# Mutating a minibinder against a HicB family protein

The target is a HicB family protein from an Actinomycetes toxin-antitoxin system, and the sequence used here may cover only one domain.

Target sequence: MTDFTARVVRDGKFWFITVDGVDGATQARTVREIEPMARDYISIMLGLPESEIMLATHIQLPAGAQAHLDRMAALRRESARAQTEAAEESRSAARELKASGLTTREVGSLMGVSHQRAHQLLSA

The binder is a helical minibinder of 89 residues.

Starting design: MSADEIARKALAELLGVPADEVPSPLRQREMRRNFRQRLRELAEQSGDPGYLERKLAEAQAKLEENDPDSYFASNLRGKIEIIEELIAE

Modelled complex:
């Protein structure tokens, strides 16, 4: 198995594809077509069966678009962490309320959740 | 204006489409030339008189497995033409 890296840049409505260590270039119309176009190209240029090609793609985006996507991904990671932390705090709150002598139904009522949901929080 | 931009614009005008919907004509020509040259080299290195015919069959089978409207299929049709030309030589 040989590892290859395809480097991909936008060219009009096409994606221009070069492969590290392989002469020449190929292209694709859609992002979905990038991998099969690159794999076919490597197979032909090197005389390798496609099954022997391990391919990674690196798509170069305009810097402004990349910056927005990076910020979006960071915000999504922050949201996921916040949701995880809120779930941990909910379980802790439910446990403290139960320990103070409240019934599971009273825990649910105080936390604004169903009895079934309160039971789930206390069972975790 | 670069030679590629001039060629792309001329082809776009001939086809009646925006220039950004036309693949680079100079890059396409270079890609076709490289493919033809490399296939000749592989056929000679193989020592197999049926090498090109086998590659033609492989490309035709791939074409049937793919969406005929895709760029991948369009590219395969171009390769098939080149293989057929090499066989006819």
């Amino acid at each position: 198995m040989t590892d290859f890296t395809a480097r991909v840049v936008r060219d009009g409505k096409f994606w221009f594809i070069t492969v590290d260590g392989v002469d020449g270039a190929t292209q694709a119309r859609t992002v979905r077509e990038i991998e099969p176009m690159a794999r076919d190209y490597i197979s032909i240029m090197l005389g390798l069966p496609e099954s022997e090609i391990m391919l990674a793609t690196h798509i170069q985006l305009p810097a402004g678009a990349q910056a927005h996507l990076d910020r979006m991904a960071a915000l999504r990671r922050e949201s996921a962490r916040a949701q995880t932390e809120a779930a941990e705090e909910s379980r802790s709150a439910a446990r403290e309320l139960k320990a103070s002598g409240l019934t599971t139904r009273e825990v649910g009522s105080l936390m604004g959740v169903s009895h079934q949901r309160a039971h789930q929080l206390l069972s975790a | 204006m670069s030679a590629d931009e001039i060629a792309r614009k001329a082809l776009a005008e001939l086809l009646g489409v925006p220039a950004d919907e036309v693949p680079s004509p100079l890059r396409q020509r270079e890609m076709r030339r490289n493919f033809r040259q490399r296939l000749r080299e592989l056929a000679e290195q193989s020592g197999d008189p049926g090498y090109l015919e086998r590659k033609l069959a492989e490309a035709q089978a791939k074409l049937e497995e793919n969406d005929p409207d895709s760029y991948f299929a369009s590219n395969l049709r171009g390769k098939i033409e080149i293989i057929e030309e090499l066989i006819a030589e």

The target site spans strands (Asp11, Phe14, Phe16, Thr26 to Ala28), helices (Glu33, Pro36, Met37, Asp40, Ile44 to Leu46, Glu50) and loops (Lys13, Arg29, Gly47). All structures and effects on binding are computed estimates, not measured results. Each trial mutates the binder and is compared with the working design, the best one so far.

## Trial 1: Y71M

For the Y71M variant, binding to the target probably deteriorates. Tyr71, in binder helix 4, rests against target Phe14, Gln27, Ala28, Arg29 and Met37, and hydrogen bonds to Gln27 and, through backbone, Glu33. Methionine has neither ring nor hydroxyl, which may explain why no reliable complex emerges.

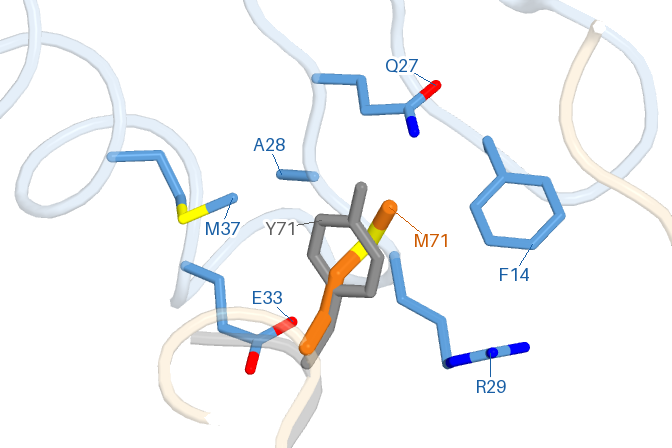
Y71M near target Phe14, Gln27 and Met37, with the old side chain gray, the new one orange and target residues blue. In every panel, a dashed line is a polar contact in that particular model; the text goes by what most predictions agree on, which may be fewer bonds.

## Trial 2: D20N+K79I

For the D20N+K79I variant, the interface is predicted to bind worse. Binder Asp20 (helix 2) forms a backbone hydrogen bond with target Lys13, while binder Lys79 (helix 4) pairs with target Asp40 and touches Ile44. Both mutations remove a charge beside an opposite one, and either could leave the docking uncertain, as it is here.

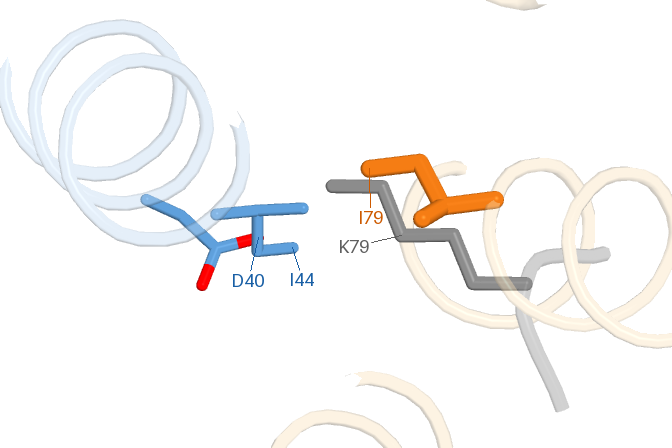
K79I with target Asp40 and Ile44.

## Trial 3: L42D+K62T

The L42D+K62T variant shows reduced predicted binding, with no dependable placement. Binder Leu42 (helix 2) only grazes target Ile44 and Gly47, while binder Lys62 (helix 3) forms salt bridges with target Asp40 and Glu50. Threonine cannot keep those bridges, and aspartate brings charge to a nonpolar patch.

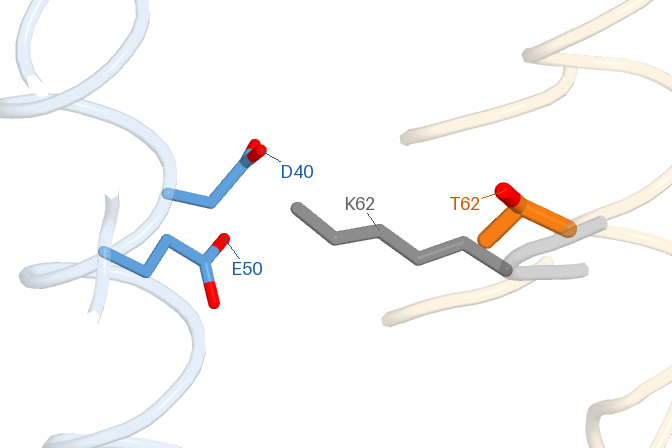
K62T with target Asp40 and Glu50.

## Trial 4: Y71R

For the Y71R variant, binding probably weakens, and the complex is again poorly defined. Arginine can hydrogen bond, but it replaces the binder's aromatic ring with a positive charge near target Arg29. Together with Y71M, this suggests that a long, flexible side chain cannot stand in for tyrosine.

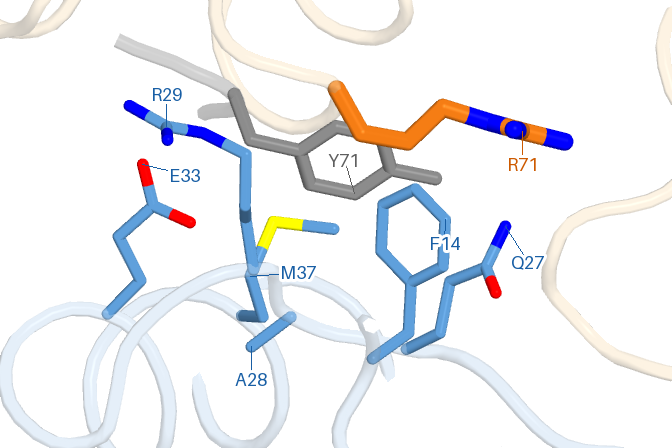
Y71R with target Phe14, Gln27, Arg29 and Met37.

## Trial 5: D20E+E21D

For the D20E+E21D variant, the modelled interface binds about as well as before. The longer binder Glu20 keeps its backbone bond to target Lys13 and adds a salt bridge. The shorter Asp21 keeps its bridge to that lysine but loses its packing. This loop seems to accept either arrangement of acids. The starting design remains the working design.

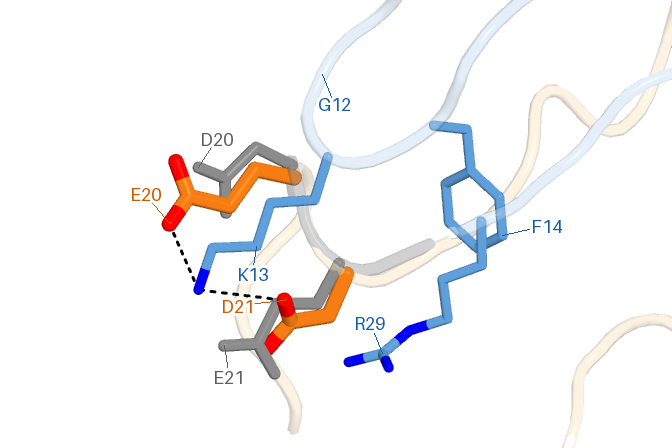
D20E+E21D with target Gly12, Lys13, Phe14 and Arg29.

## Trial 6: R27Q+L42I

The R27Q+L42I variant shows weaker predicted binding and no convincing docked position. Binder Arg27 (helix 2) pairs with target Asp11 and lies against Phe16. Glutamine is shorter and neutral, so the lost salt bridge is a plausible cause, although the branched Ile42 may also suit the binder helix less well.

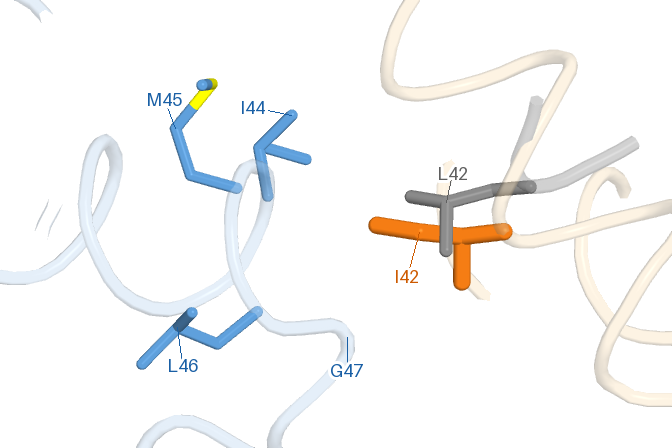
L42I with target Ile44, Met45, Leu46 and Gly47.

## Trial 7: R8Y

For the R8Y variant, binding probably deteriorates. Arg8, in binder helix 1, also forms a salt bridge with target Asp11. Tyrosine cannot supply it, and the binder's placement becomes uncertain. Either the missing charge or the bulky ring could be responsible.

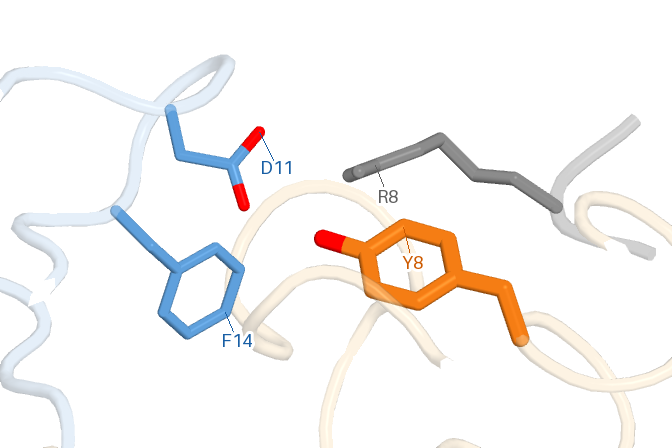
R8Y, laid onto the earlier design's pose, with target Asp11 and Phe14.

## Trial 8: P23V+L42I

For the P23V+L42I variant, the interface is expected to bind worse, and no clear binding mode appears. Binder Pro23 (helix 2) sits against target Phe14. Valine stays nonpolar but gives up proline's backbone constraint. Since L42I also figures in trial 6, the loss cannot be assigned to position 23.

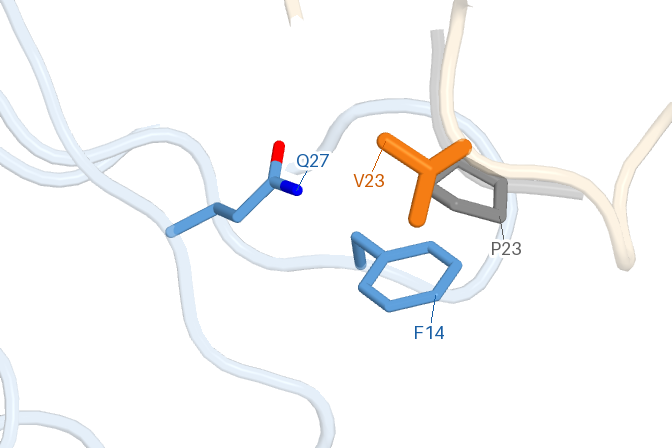
P23V with target Phe14 and Gln27.

## Trial 9: E53R+F72Y

The E53R+F72Y variant shows improved predicted binding. Binder Phe72 (helix 4) lies against target Pro36, Met37 and Asp40, with a backbone hydrogen bond to Glu33. Tyr72 keeps all of this, adds packing against Glu33 and hydrogen bonds to Asp40, which suits a hydroxyl.

Binder Arg38, Leu39 and Leu42 also close onto target Ile44, while binder Lys79 leaves it and Met31 leaves target Gln27. Position 53 (helix 3) makes no lasting contact in either form, so tyrosine is the likelier contributor, though its effect is not isolated. Both mutations enter the working design.

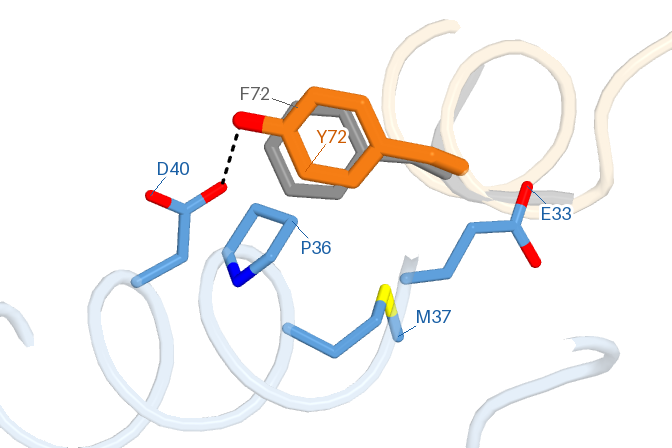
F72Y with target Glu33, Pro36, Met37 and Asp40.

## Trial 10: M31E

For the M31E variant, binding probably improves greatly. Binder Met31 (helix 2) only leans on target Ala25 and Thr26. Glu31 hydrogen bonds to Thr26 and touches both it and Tyr41. Binder Ser24 also gains a backbone hydrogen bond to target Gln27, and binder Asn34 reaches target Met45. This part of the target strand apparently prefers a hydrogen bond acceptor to a nonpolar side chain. M31E is carried forward.

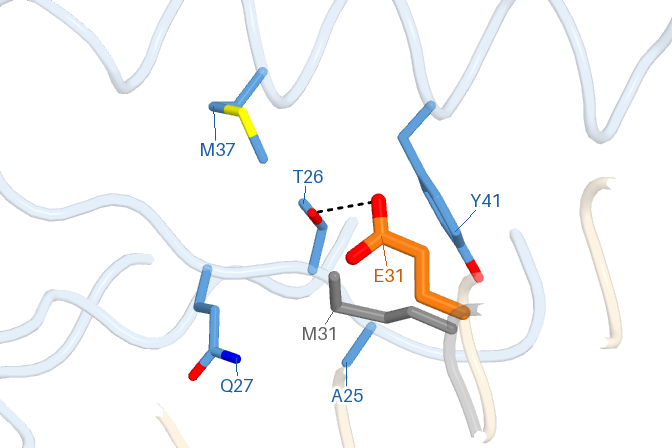
M31E with target Ala25, Thr26, Gln27, Met37 and Tyr41.

## Trial 11: K62H+Y72N

For the K62H+Y72N variant, the interface is predicted to bind far worse, with no trustworthy complex. Histidine is shorter than binder Lys62 and mostly neutral, while asparagine lacks the ring that covers target Pro36 and Met37. Both original side chains engage target Asp40, so the pair probably undermines the hold on that helix.

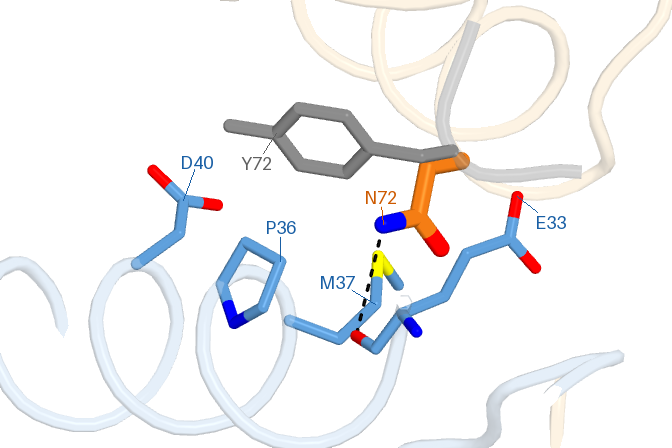
Y72N with target Glu33, Pro36, Met37 and Asp40.

## Trial 12: P23Q+L39Y

The P23Q+L39Y variant shows sharply reduced predicted binding. In binder helix 2, Gln23 still touches target Phe14 and Tyr39 still touches target Ile44. Binder Ser24 loses its bond to target Gln27, but binder Phe35 gains target Tyr41, and binder Lys79 regains Asp40 and Ile44. These contacts do not explain so large a drop.

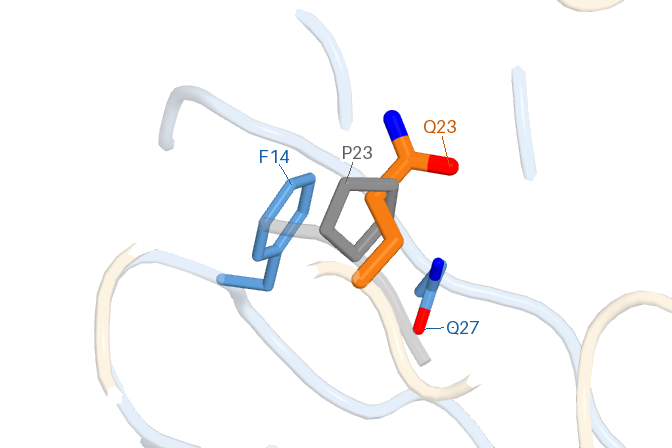
P23Q with target Phe14 and Gln27.

## Trial 13: R27H+K62M

For the R27H+K62M variant, binding probably deteriorates severely, and the docking is unresolved. The mutations remove the binder charges paired with target Asp11 (Arg27) and with Asp40 and Glu50 (Lys62). Methionine roughly matches lysine's length, but neither it nor a mostly neutral histidine is a good partner for these acids.

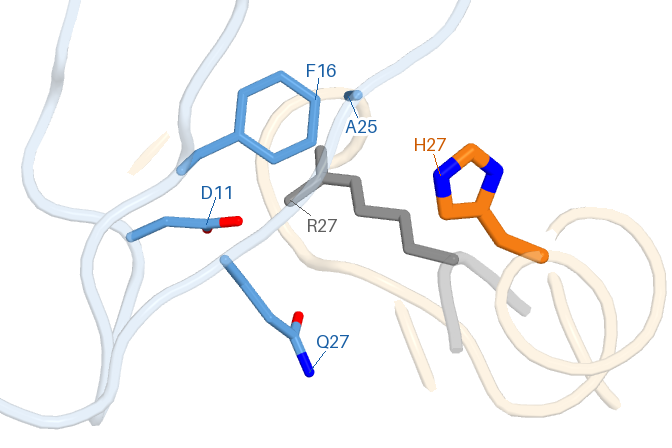
R27H with target Asp11, Phe16, Ala25 and Gln27.

## Trial 14: K62E+Y71L

For the K62E+Y71L variant, the modelled interface binds much worse, without a credible arrangement of the chains. Binder Glu62 would face the like charges of target Asp40 and Glu50, and binder Leu71 lacks tyrosine's ring and its hydroxyl for target Gln27. Either could account for the loss.

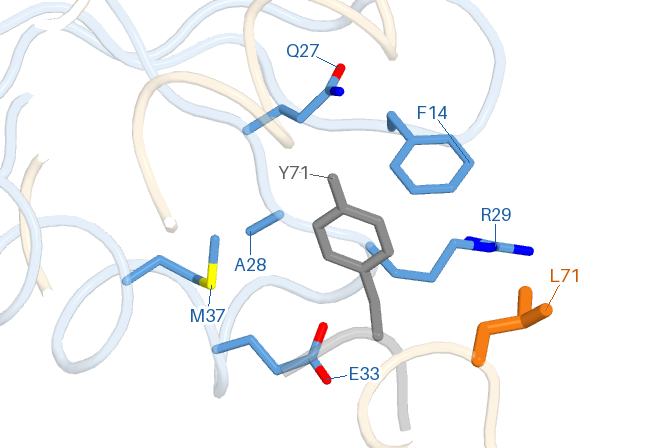
Y71L, laid onto the earlier design's pose, with target Phe14, Gln27, Arg29 and Met37.

## Trial 15: P25V+R32L

The P25V+R32L variant shows improved predicted binding. Neither position in binder helix 2 contacts the target consistently, before or after. Nearby, binder Ser24 settles against target Phe14 and binder Arg27 gains a hydrogen bond to target Gln27. Binder Arg8 and Asp20 release target Asp11 and Lys13, so those contacts appear dispensable in this background.

The effect is presumably indirect, perhaps a reseating of the helix, and cannot be divided between the mutations. Both join the working design.

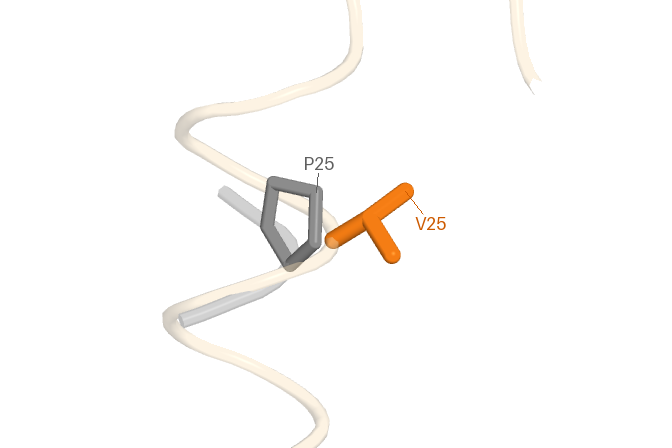
P25V, with no target residue close enough to be drawn.

## Trial 16: L42Y+Y72M

For the L42Y+Y72M variant, binding probably weakens. Binder Tyr42 trades leucine's contact with target Ile44 for hydrogen bonds to the backbone of Met45, Leu46 and Gly47. Binder Met72 keeps target Pro36 and Met37 but loses Asp40, and binder Arg38 and Leu39 leave Ile44. The new bonds, even with a restored salt bridge from binder Lys79 to Asp40, seem not to repay these losses.

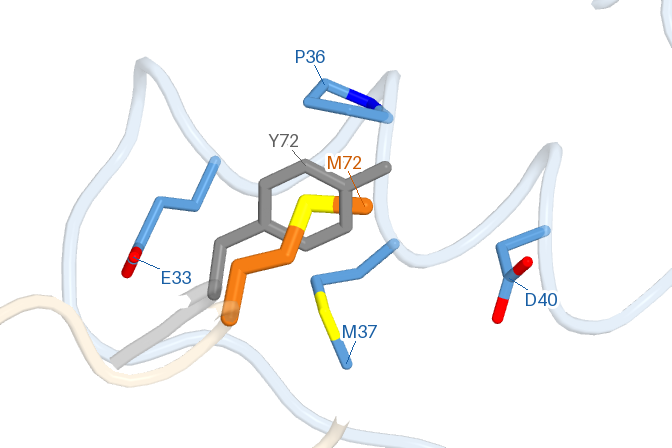
Y72M with target Glu33, Pro36, Met37 and Asp40.

## Trial 17: L39Y+Y71I

For the L39Y+Y71I variant, the interface is expected to bind far worse. Binder Ile71 keeps much of tyrosine's packing but loses target Met37 and the hydrogen bond to Gln27. Binder Tyr39 still touches target Ile44, while binder Arg38 and Leu42 stop packing there. Gains elsewhere, at target Lys13, Gln27 and Tyr41, apparently do not compensate. L39Y also accompanies the large drop in trial 12, so it may share responsibility.

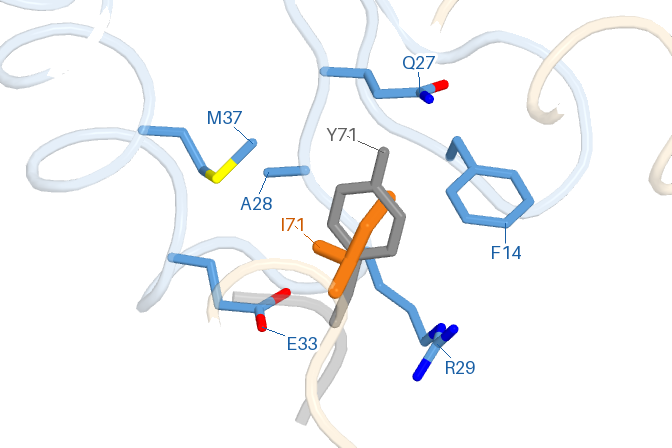
Y71I with target Phe14, Gln27, Arg29 and Met37.

## Trial 18: L76R

The L76R variant shows reduced predicted binding. Binder Leu76 (helix 4) only brushes target Asp40, whereas Arg76 forms a salt bridge with it, as does binder Lys79. However, binder Leu39 and Leu42 lose target Ile44, and binder Arg38 loses its bond to the Ile44 backbone. The added charge pairing seems to cost more valuable contacts on helix 2.

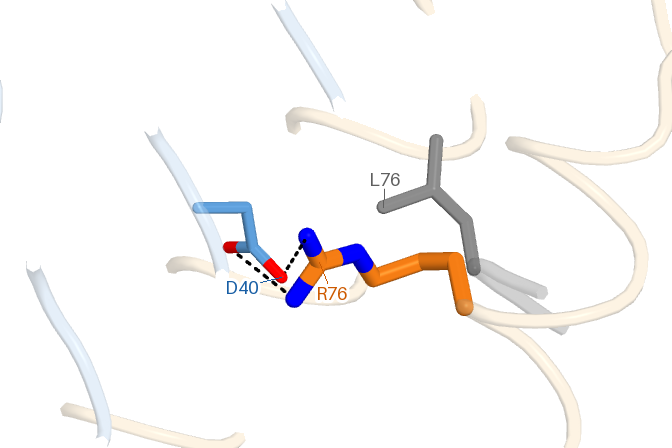
L76R with target Asp40.

## Trial 19: F35Y

For the F35Y variant, binding probably stays about the same. Either ring at this position in binder helix 2 lies against target Ile44, and the added hydroxyl finds no target partner. The working design keeps Phe35.

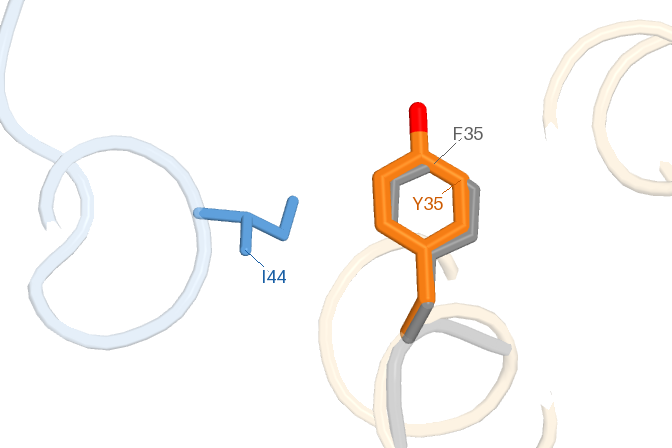
F35Y with target Ile44.

## The resulting design

The best design comes from trial 15 and carries P25V+M31E+R32L+E53R+F72Y. Its interface is modelled with confidence, and its predicted binding is far better than the starting design's.

Final design: MSADEIARKALAELLGVPADEVPSVLRQREELRNFRQRLRELAEQSGDPGYLRRKLAEAQAKLEENDPDSYYASNLRGKIEIIEELIAE

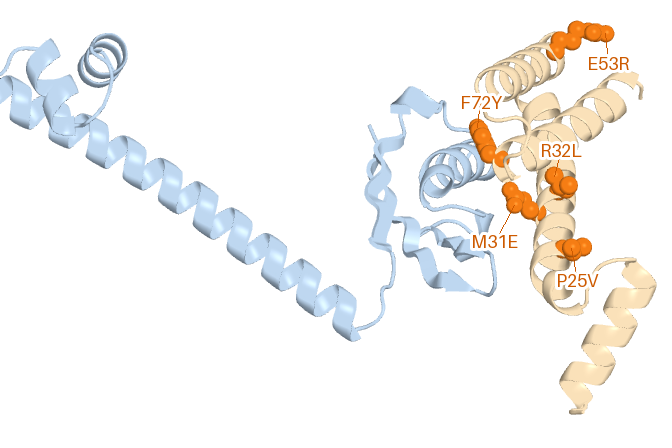
The whole final complex, with the target pale blue, the binder pale orange and side chains that differ from the start as orange spheres.

## What this target wants from a binder

The predictions favor adjacent tyrosines on binder helix 4. Tyr71 spans target Phe14, Gln27 to Arg29 and Met37, while Tyr72 covers Pro36 and Met37 and hydrogen bonds to Asp40. Binder Asn75 adds packing against Met37.

On binder helix 2, they favor an acceptor such as Glu31 facing target Thr26, the only gain traced to a single mutation. Binder Ser24 and Arg27 hold target Gln27 and the nearby phenylalanines. Binder Phe35, Leu39 and Leu42 give target Ile44 a nonpolar cover, with tyrosine tolerated at 35, and Arg38 bonds to the backbone of Ile44 and Met45.

Positive charges appear preferred at binder position 27, for target Asp11, and at 62, for Asp40 and Glu50, although both are only changed alongside other mutations. The predictions disfavor nonaromatic residues at 71 and probably 72, tyrosine at 8 and possibly 39, and extra polar contacts, such as Arg76's, that come at the expense of packing around target Ile44.